# A nanobody against a type I restriction enzyme R protein N-terminal domain

The surface this nanobody covered combined a helix, neighbouring β-strands and adjoining loops, with aromatic and aliphatic side chains bordered by charged ones. It belonged to a type I restriction enzyme R protein N-terminal domain-containing protein from Agaricomycetes. All structures and effects on binding described here were computed, not measured in a laboratory.

Target sequence: MPWSQKVIRSFQAIPQNPLEKEFYGPYNKLLHTLFPAGSDFMVVPQYMKAPNAGAADFIFMFEVQVERKTVFVLEIKPSSTDLVYAGRCPLPTLYGVCAVGTQLCFYALDTGDQNAYIMPLAIPRHPTRITDTVPASRWSHHVLDTGEAKLLAVVDEIKQGCSVL

Starting nanobody: QVQLVESGGGVVQPGRSLRLSCAASGFTVDDSSMGWYRQAPGKQRELVAYIVSFGLLTRYADSVKGRFTISRDNSKNTMYLQMNSLKPEDTAVYYCARFEKGGRIPDYWGQGTQVTVSS

Co-folded model of the target and the binder:
């Protein structure tokens, strides 16, 4: 089920050298296509301070909830912060996506393991060298290309898991 | 039709390695969560390892951590279990399974492949 032309055009209208906030609208539109207002899902935009970071390190994200429980997270900004887990995810896997522009990196957390980390782990900065913490090899799925199929599959898994709760 | 066909079992001496394969048809392994189970004689079937959709995370039973590795080759639509440093207590019929979408309960099983570790 491909994106509608209205979603595609919203991404295509983003200018060159865009500000981060210019992606908020297109991803909001995409998420409301995936989780329509008439459904039991709520798409909640949030600003959050990154853990162990300075005051300038805020994360913009969308949290998708059912009955005030998080079932999906889409983060816009390459950050090593934890996904928002504001209570128990009712599913055995909490999926998330971090978007750097139109490039996606997919994440997962095993909700049945209290010692689990969100995978894949953030790339640690080297103390004396410049470190690419957002390498193209990890942000390799364009939202309008291979990211479409993956995102649709993840969302279908979430909906199927929620339907039997 | 969803089908899962295991292969690669056999009789090996302790300390040796085997690689099990689970060829899948009727669905795409990359966007499914799947696992390996085993059943020793007189025992209940137990989870050995699983891999979540897109390979985003893997998990292992404590008894096999560090020795077994679950993986997938999406181009062959096949899941693998690499079993190193095999012990007699690893002797069992090994099954691959696909989990229900969005859950951790198997909805499809393979026929099983026998692994026997003895001198």
């Amino acid at each position: 089920m491909p994106w509608s032309q209205k979603v595609i055009r919203s991404f295509q209208a983003i200018p060159q050298n865009p500000l981060e906030k210019e992606f908020y609208g297109p991803y909001n539109k995409l998420l409301h296509t995936l989780f329509p207002a008439g459904s039991d899902f709520m798409v909640v935009p949030q600003y959050m301070k990154a853990p162990n970071a300075g005051a300038a390190d805020f994360i913009f994200m969308f949290e998708v909830q059912v009955e005030r429980k998080t079932v999906f997270v889409l983060e816009i900004k390459p950050s090593s912060t934890d996904l928002v887990y504001a209570g128990r995810c009712p599913l055995p896997t909490l999926y998330g996506v971090c978007a750097v522009g139109t490039q996606l990196c997919f994440y997962a957390l095993d909700t049945g393991d209290q010692n689990a980390y969100i995978m894949p782990l953030a790339i640690p900065r080297h103390p004396t060298r410049i470190t690419d913490t957002v390498p193209a090899s990890r942000w390799s799925h364009h939202v309008l290309d291979t990211g479409e199929a993956k995102l649709l599959a993840v969302v279908d898994e979430i909906k199927q898991g929620c339907s039997v709760l | 039709q969803v089908q899962l066909v295991e292969s690669g079992g056999g009789v090996v001496q302790p300390g040796r390695s085997l690689r099990l394969s689970c060829a899948a048809s009727g669905f795409t392994v990359d966007d499914s969560s799947m696992g390996w189970y085993r059943q020793a004689p007189g025992k209940q079937r137990e989870l050995v390892a699983y891999i979540v959709s897109f390979g985003l995370l893997t998990r292992y039973a404590d008894s096999v951590k560090g020795r077994f590795t679950i993986s997938r080759d999406n181009s062959k639509n096949t899941m693998y279990l690499q079993m190193n440093s095999l012990k007699p207590e690893d002797t069992a019929v090994y099954y691959c399974a696909r989990f229900e979408k969005g859950g951790r309960i198997p909805d499809y099983w393979g026929q099983g492949t026998q692994v026997t570790v003895s001198s």

Numbering runs sequentially along each chain, without an antibody scheme. Each variant was built on the best nanobody so far, called the reference.

## CDR2 and its surroundings

The first variant changed Tyr50 to Leu, Phe54 to Tyr and Arg104 to Gly. Tyr50 had hydrogen-bonded to target Asp110, Phe54 had rested on the target helix at Lys150, Ala153 and Val154, and Arg104 had hydrogen-bonded to the target's Thr93 and Pro92 backbone. Predicted binding was greatly reduced, and no reliable pose emerged. Removing two hydrogen-bonding side chains may have contributed.

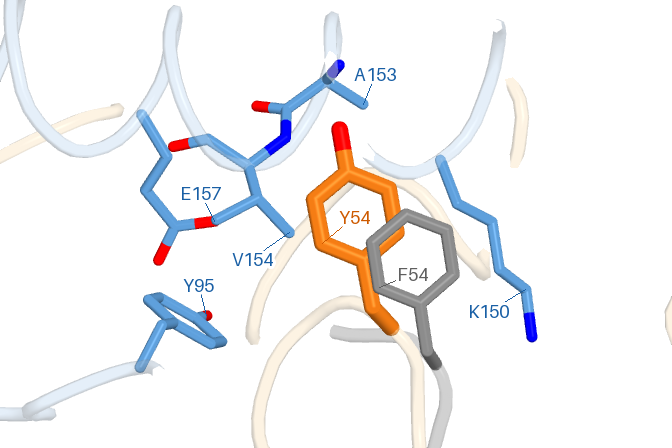
Phe54 to Tyr is overlaid on the reference pose, with the old side chain gray, the new one orange, and target Tyr95, Lys150, Ala153, Val154 and Glu157 blue. Throughout, dashed lines are the polar contacts of just the one model drawn; the description keeps to bonds found in a majority of the models.

Ser33 to Ala trimmed a CDR1 residue that had grazed target Tyr95 and Glu157. Predicted binding was essentially unchanged, so the reference stayed. Alanine made no steady contact, and binder Val52 lost its packing against target Tyr95. The serine hydroxyl apparently added little.

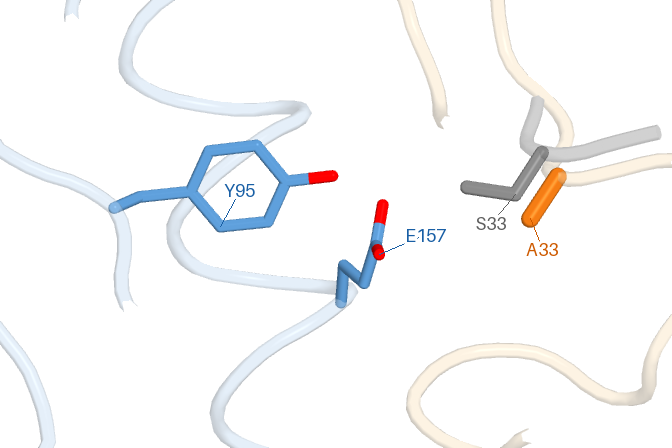
Ser33 to Ala is shown with target Tyr95 and Glu157.

Ser33 to Tyr came with Leu57 to Tyr, replacing a leucine that had lain along target Ala108, Leu109 and Asp110. The modelled interface deteriorated sharply, leaving the nanobody's placement uncertain. Two added rings may have been too bulky.

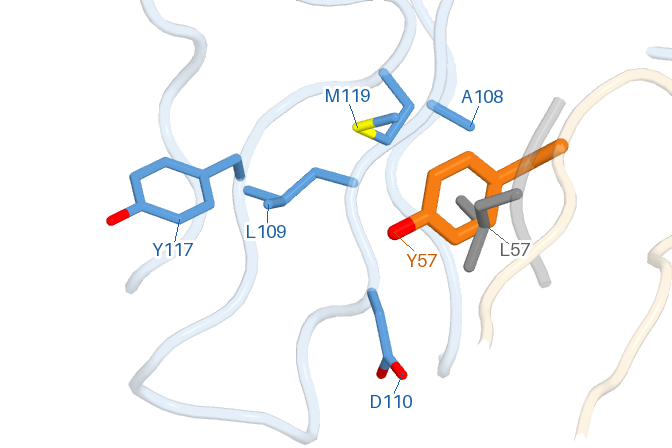
Leu57 to Tyr is shown near target Ala108, Leu109 and Asp110.

Next came Tyr50 to Lys, Phe54 to Asp and Arg59 to Leu. Phe54 had covered the helix, while Tyr50 and Arg59 had engaged target Asp110, the arginine by a salt bridge while also touching target Asp113. The combination was predicted to impair binding severely and gave no dependable pose. A carboxylate probably suited the helix's nonpolar patch poorly, since burying a charge is costly.

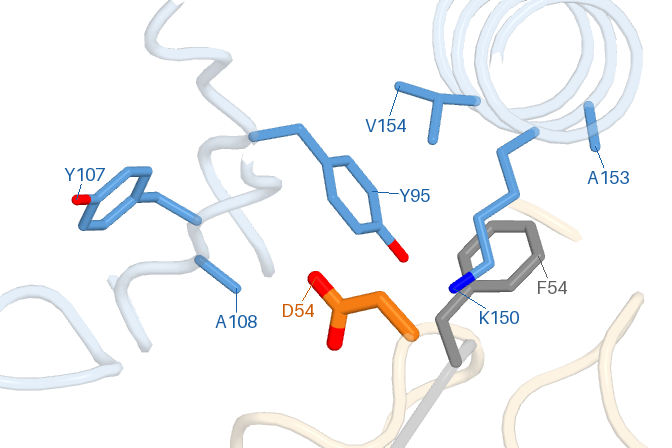
Phe54 to Asp is overlaid on the reference pose near target Tyr95, Lys150 and Val154.

## CDR3 and the adjoining contacts

Val52 to Ile, Lys101 to Leu and Pro106 to Leu were made together. Val52 had touched target Tyr95, Lys101 had paired with target Asp156 and lain against Glu157 and Gln160, and Pro106 had no steady partner. Predicted binding was much reduced, with no trustworthy pose. Leucine could not replace lysine's salt bridge, though the other edits may also have mattered.

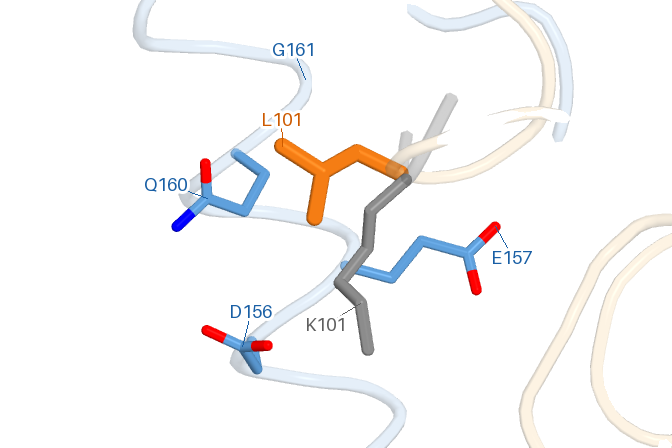
Lys101 to Leu is overlaid on the reference pose beside target Asp156, Glu157 and Gln160.

Leu56 to Ser altered a residue nestled against target Tyr95, Phe106 and Ala108, while Arg104 to Gln altered the partner of target Pro92 and Thr93. The pair was predicted to impair binding greatly, and the pose was unresolved. Serine offers little nonpolar surface, and glutamine lacks arginine's reach and charge, so either could have been responsible.

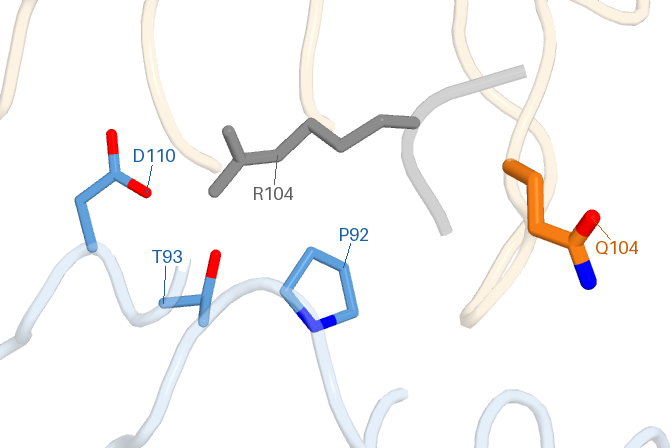
Arg104 to Gln is overlaid on the reference pose near target Pro92, Thr93 and Asp110.

Another variant combined Leu57 to Arg, Gly102 to Tyr and Arg104 to Leu. Leu57 and Arg104 had contacted the strands, and Gly102 had skimmed target Leu91, Pro92, Glu157 and Gly161. The modelled interface deteriorated badly, without a credible placement. Crowding at the former glycine and loss of Arg104's hydrogen bonds were plausible causes.

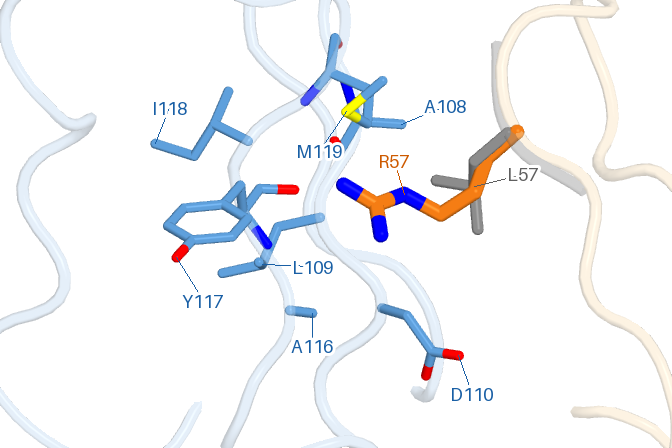
Leu57 to Arg is overlaid on the reference pose near target Ala108, Leu109, Asp110 and Met119.

## CDR1 and CDR2 along the helix

Asp31 to Thr replaced a CDR1 residue in faint contact with target Glu157. Predicted binding was improved, and this variant became the reference. Threonine had no steady partner, so the benefit may have come from removing a negative charge near the glutamate.

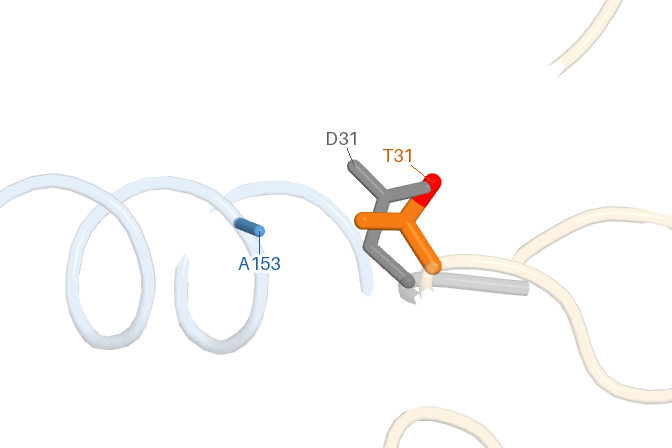
Asp31 to Thr is shown with target Ala153.

With Thr31 in place, Phe54 to Tyr, Leu56 to Ile and Gly102 to Arg changed a helix contact, a strand contact and the glycine close to target Pro92, Glu157 and Gly161. Predicted binding was sharply reduced, and no pose could be trusted. An added hydroxyl, a shifted branch or a long side chain could each have disturbed a close fit.

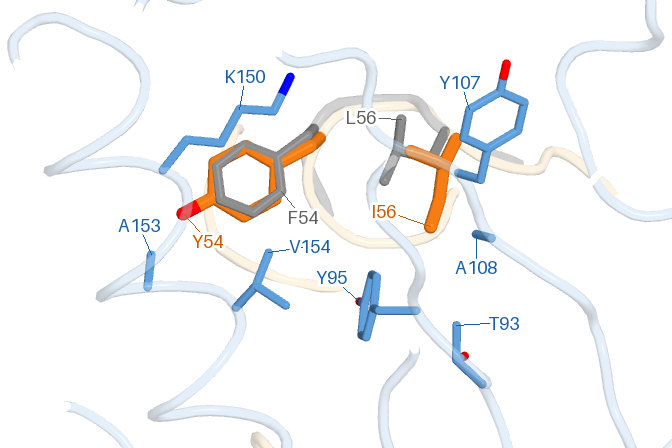
Leu56 to Ile and Phe54 to Tyr are overlaid on the reference pose near target Tyr95, Ala108 and Val154.

Tyr50 to Arg, Ser53 to Asp and Phe54 to Leu replaced, respectively, the hydrogen-bond partners of target Asp110 and Glu157 and the ring on the helix. Together they were predicted to impair binding severely, leaving the docking uncertain. Repulsion between the new aspartate and target Glu157 was one possible reason.

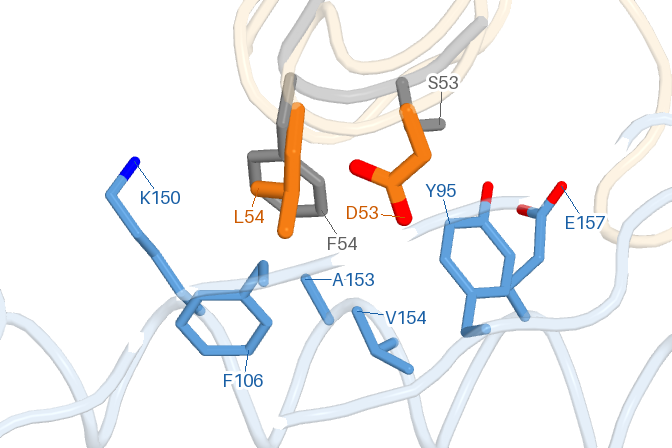
Phe54 to Leu and Ser53 to Asp are shown with target Tyr95, Val154 and Glu157.

Phe54 to Val, alone, removed the ring lying on target Lys150, Ala153 and Val154. The modelled interface deteriorated. Valine touched target Tyr95, Phe106 and Val154, while binder Leu56 lost target Tyr95 and Ala108. Binder Thr31 gained packing on target Ala153, and binder Ser53 a hydrogen bond to target Tyr95. Valine was probably too small to span the helix patch, and the rearrangement did not compensate.

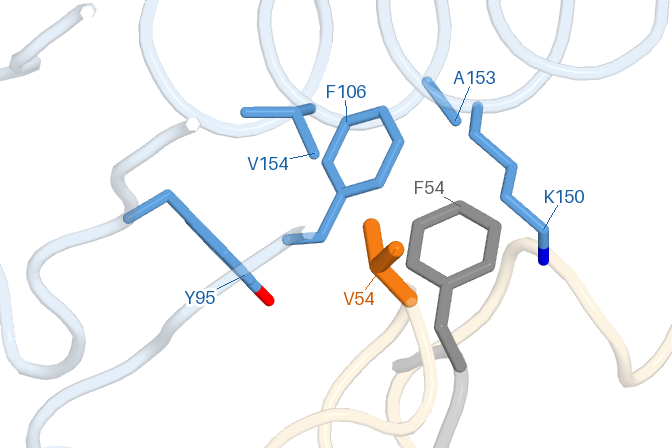
Phe54 to Val is shown among target Tyr95, Phe106, Lys150, Ala153 and Val154.

## The flanks of CDR3

Pro106 to Gln changed a residue with no lasting target contact. Predicted binding was greatly reduced, and the pose became unreliable. Contacts did not explain this, but proline's rigidity may have helped shape CDR3.

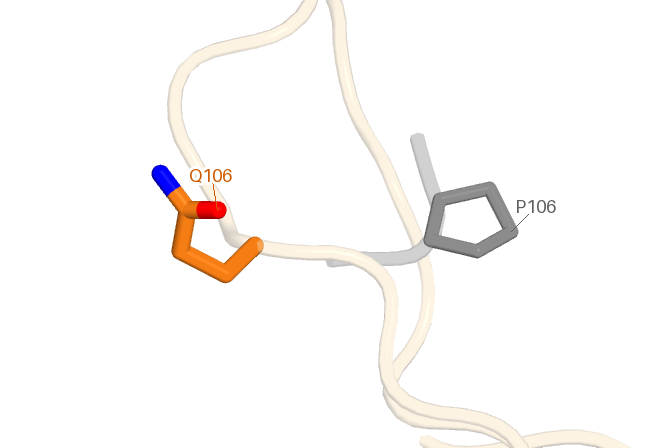
Pro106 to Gln is overlaid on the reference pose, with no target residue close enough to draw.

Phe99 to Tyr and Glu100 to Ile also replaced residues without steady target partners. The pair was predicted to improve binding, and both edits entered the reference. Neither new residue made a steady contact, so the cause was unclear. A change in loop conformation or reduced negative charge might have helped.

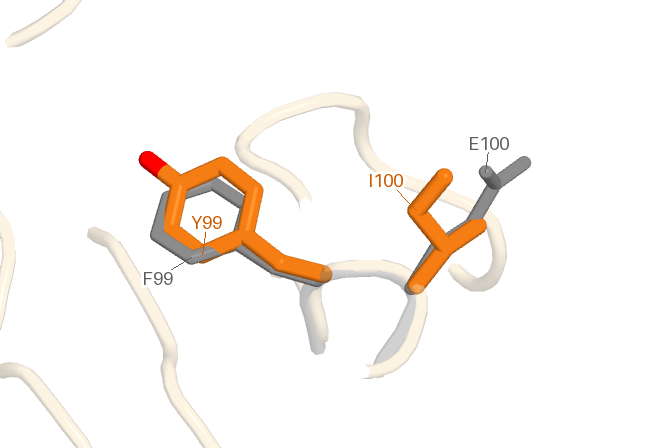
Phe99 to Tyr and Glu100 to Ile are shown with no target residue close enough to draw.

## CDR2 between the helix and the strands

Arg59 to Gly removed a side chain that, in this reference, rested on target Asp113. The modelled interface deteriorated greatly. Glycine made no steady contact and the nanobody shifted, perhaps through lost packing or a looser backbone.

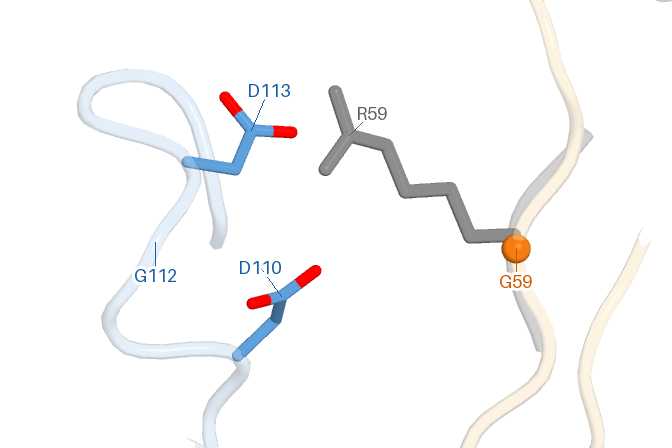
Arg59 to Gly is shown with target Asp110, Gly112 and Asp113.

Phe54 to Ile and Leu56 to Phe changed the ring on the helix and the leucine against target Tyr95, Phe106 and Ala108. Predicted binding was much reduced. Ile54 touched target Tyr95, Phe106 and Val154, as valine had, while Phe56 met target Pro120 instead. Binder Ser53 gained a hydrogen bond to target Tyr95, but binder Val52, Leu57 and Lys101 lost packing on target Tyr95, Met119 and Glu157, respectively. Moving the ring seemed to unsettle the wider interface.

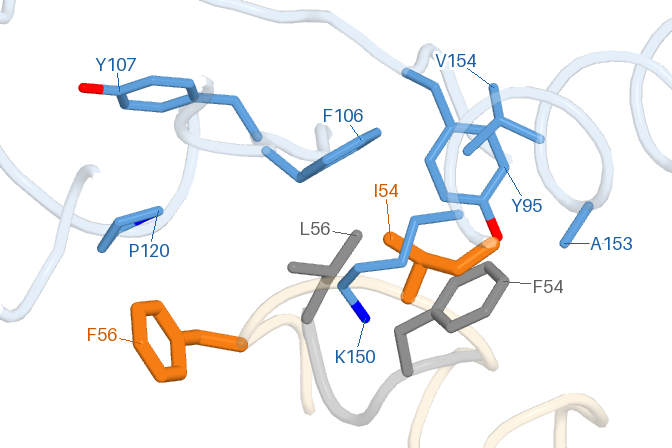
Phe54 to Ile and Leu56 to Phe are shown with target Tyr95, Phe106, Pro120 and Val154.

Ser53 to His and Phe54 to Val replaced the serine bonded to target Glu157 and the neighbouring helix contact. They were predicted to impair binding severely, with no convincing pose. The drop exceeded that for valine alone, suggesting that histidine fitted poorly alongside it.

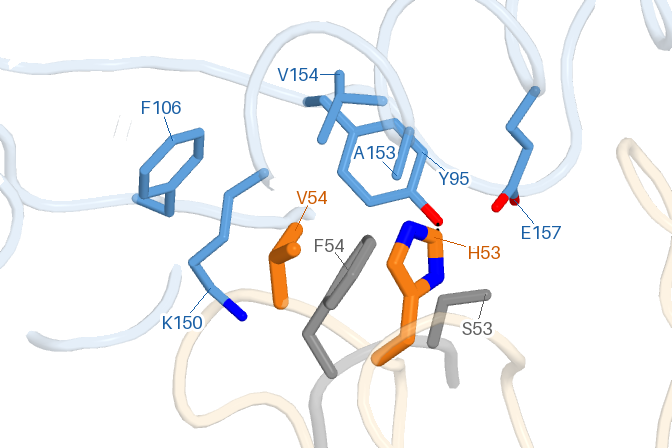
Phe54 to Val and Ser53 to His are shown with target Tyr95, Val154 and Glu157.

Ser53 to Ile was combined with Arg59 to Gly and Ile105 to Asp. Ser53 had hydrogen-bonded to target Glu157, Arg59 had touched target Asp113, and Ile105 had no steady partner. The modelled interface improved, and all three edits were kept. Ile53 packed against target Tyr95, Val154 and Glu157, and the backbone of binder Gly102 gained a hydrogen bond to that glutamate. Gly59 and Asp105 made no steady contacts, and binder Leu56 and Leu57 both lost target Ala108. Nonpolar packing between strand and helix plausibly helped, but no variant isolated Ile53 or explained why Gly59 was now tolerated.

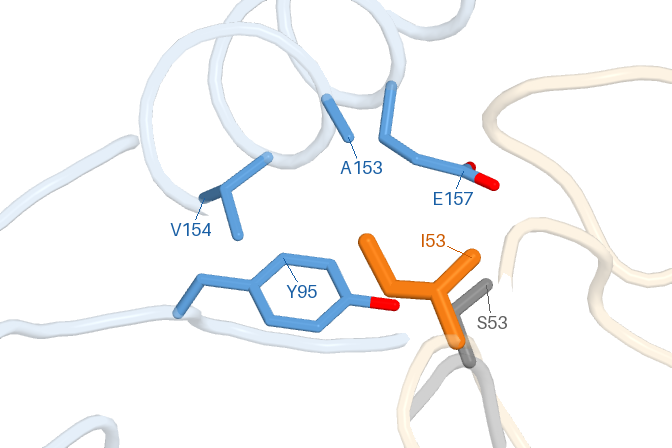
Ser53 to Ile is shown with target Tyr95, Ala153, Val154 and Glu157.

## The whole interface

That last variant was the best overall, with predicted binding far better than at the start and a confidently modelled interface. It carried Asp31 to Thr, Ser53 to Ile, Arg59 to Gly, Phe99 to Tyr, Glu100 to Ile and Ile105 to Asp.

Final nanobody: QVQLVESGGGVVQPGRSLRLSCAASGFTVDTSSMGWYRQAPGKQRELVAYIVIFGLLTGYADSVKGRFTISRDNSKNTMYLQMNSLKPEDTAVYYCARYIKGGRDPDYWGQGTQVTVSS

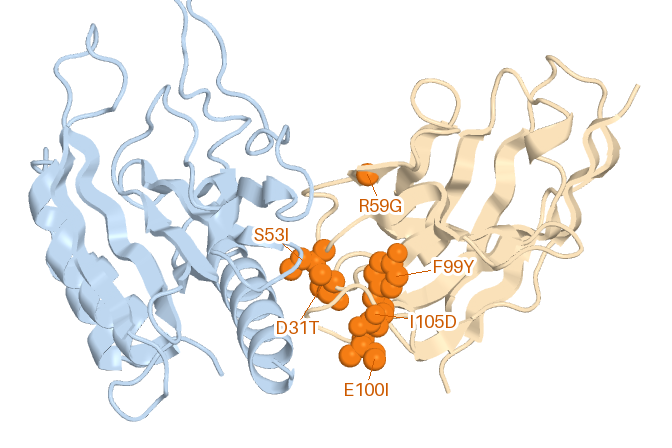
The final complex is shown with the target pale blue, the binder pale orange and side chains that differ from the start as orange spheres.

The predictions favored a nonpolar CDR2 core: Val52, Ile53 and Leu56 around target Tyr95, Phe54 on the helix, and Leu57 along target Leu109 and Asp110. Within that core, only Phe54 was tested by a lone edit, and its ring fared better than valine.

Around the core, the favored design kept complementary polar groups: Tyr50 hydrogen-bonded to target Asp110, Lys101 paired with target Asp156, and Gly102 offered its backbone to target Glu157. Binder Arg104 hydrogen-bonded to target Pro92 and Thr93 and formed a salt bridge with target Asp110.

The predictions also favored neutral threonine over aspartate at binder position 31, and keeping binder Pro106 despite its lack of steady contact. They argued against shrinking Phe54 or removing Arg59's side chain alone. Less certainly, because those edits came in combinations, they disfavored acids at binder positions 53 and 54 and bulky replacements for Gly102.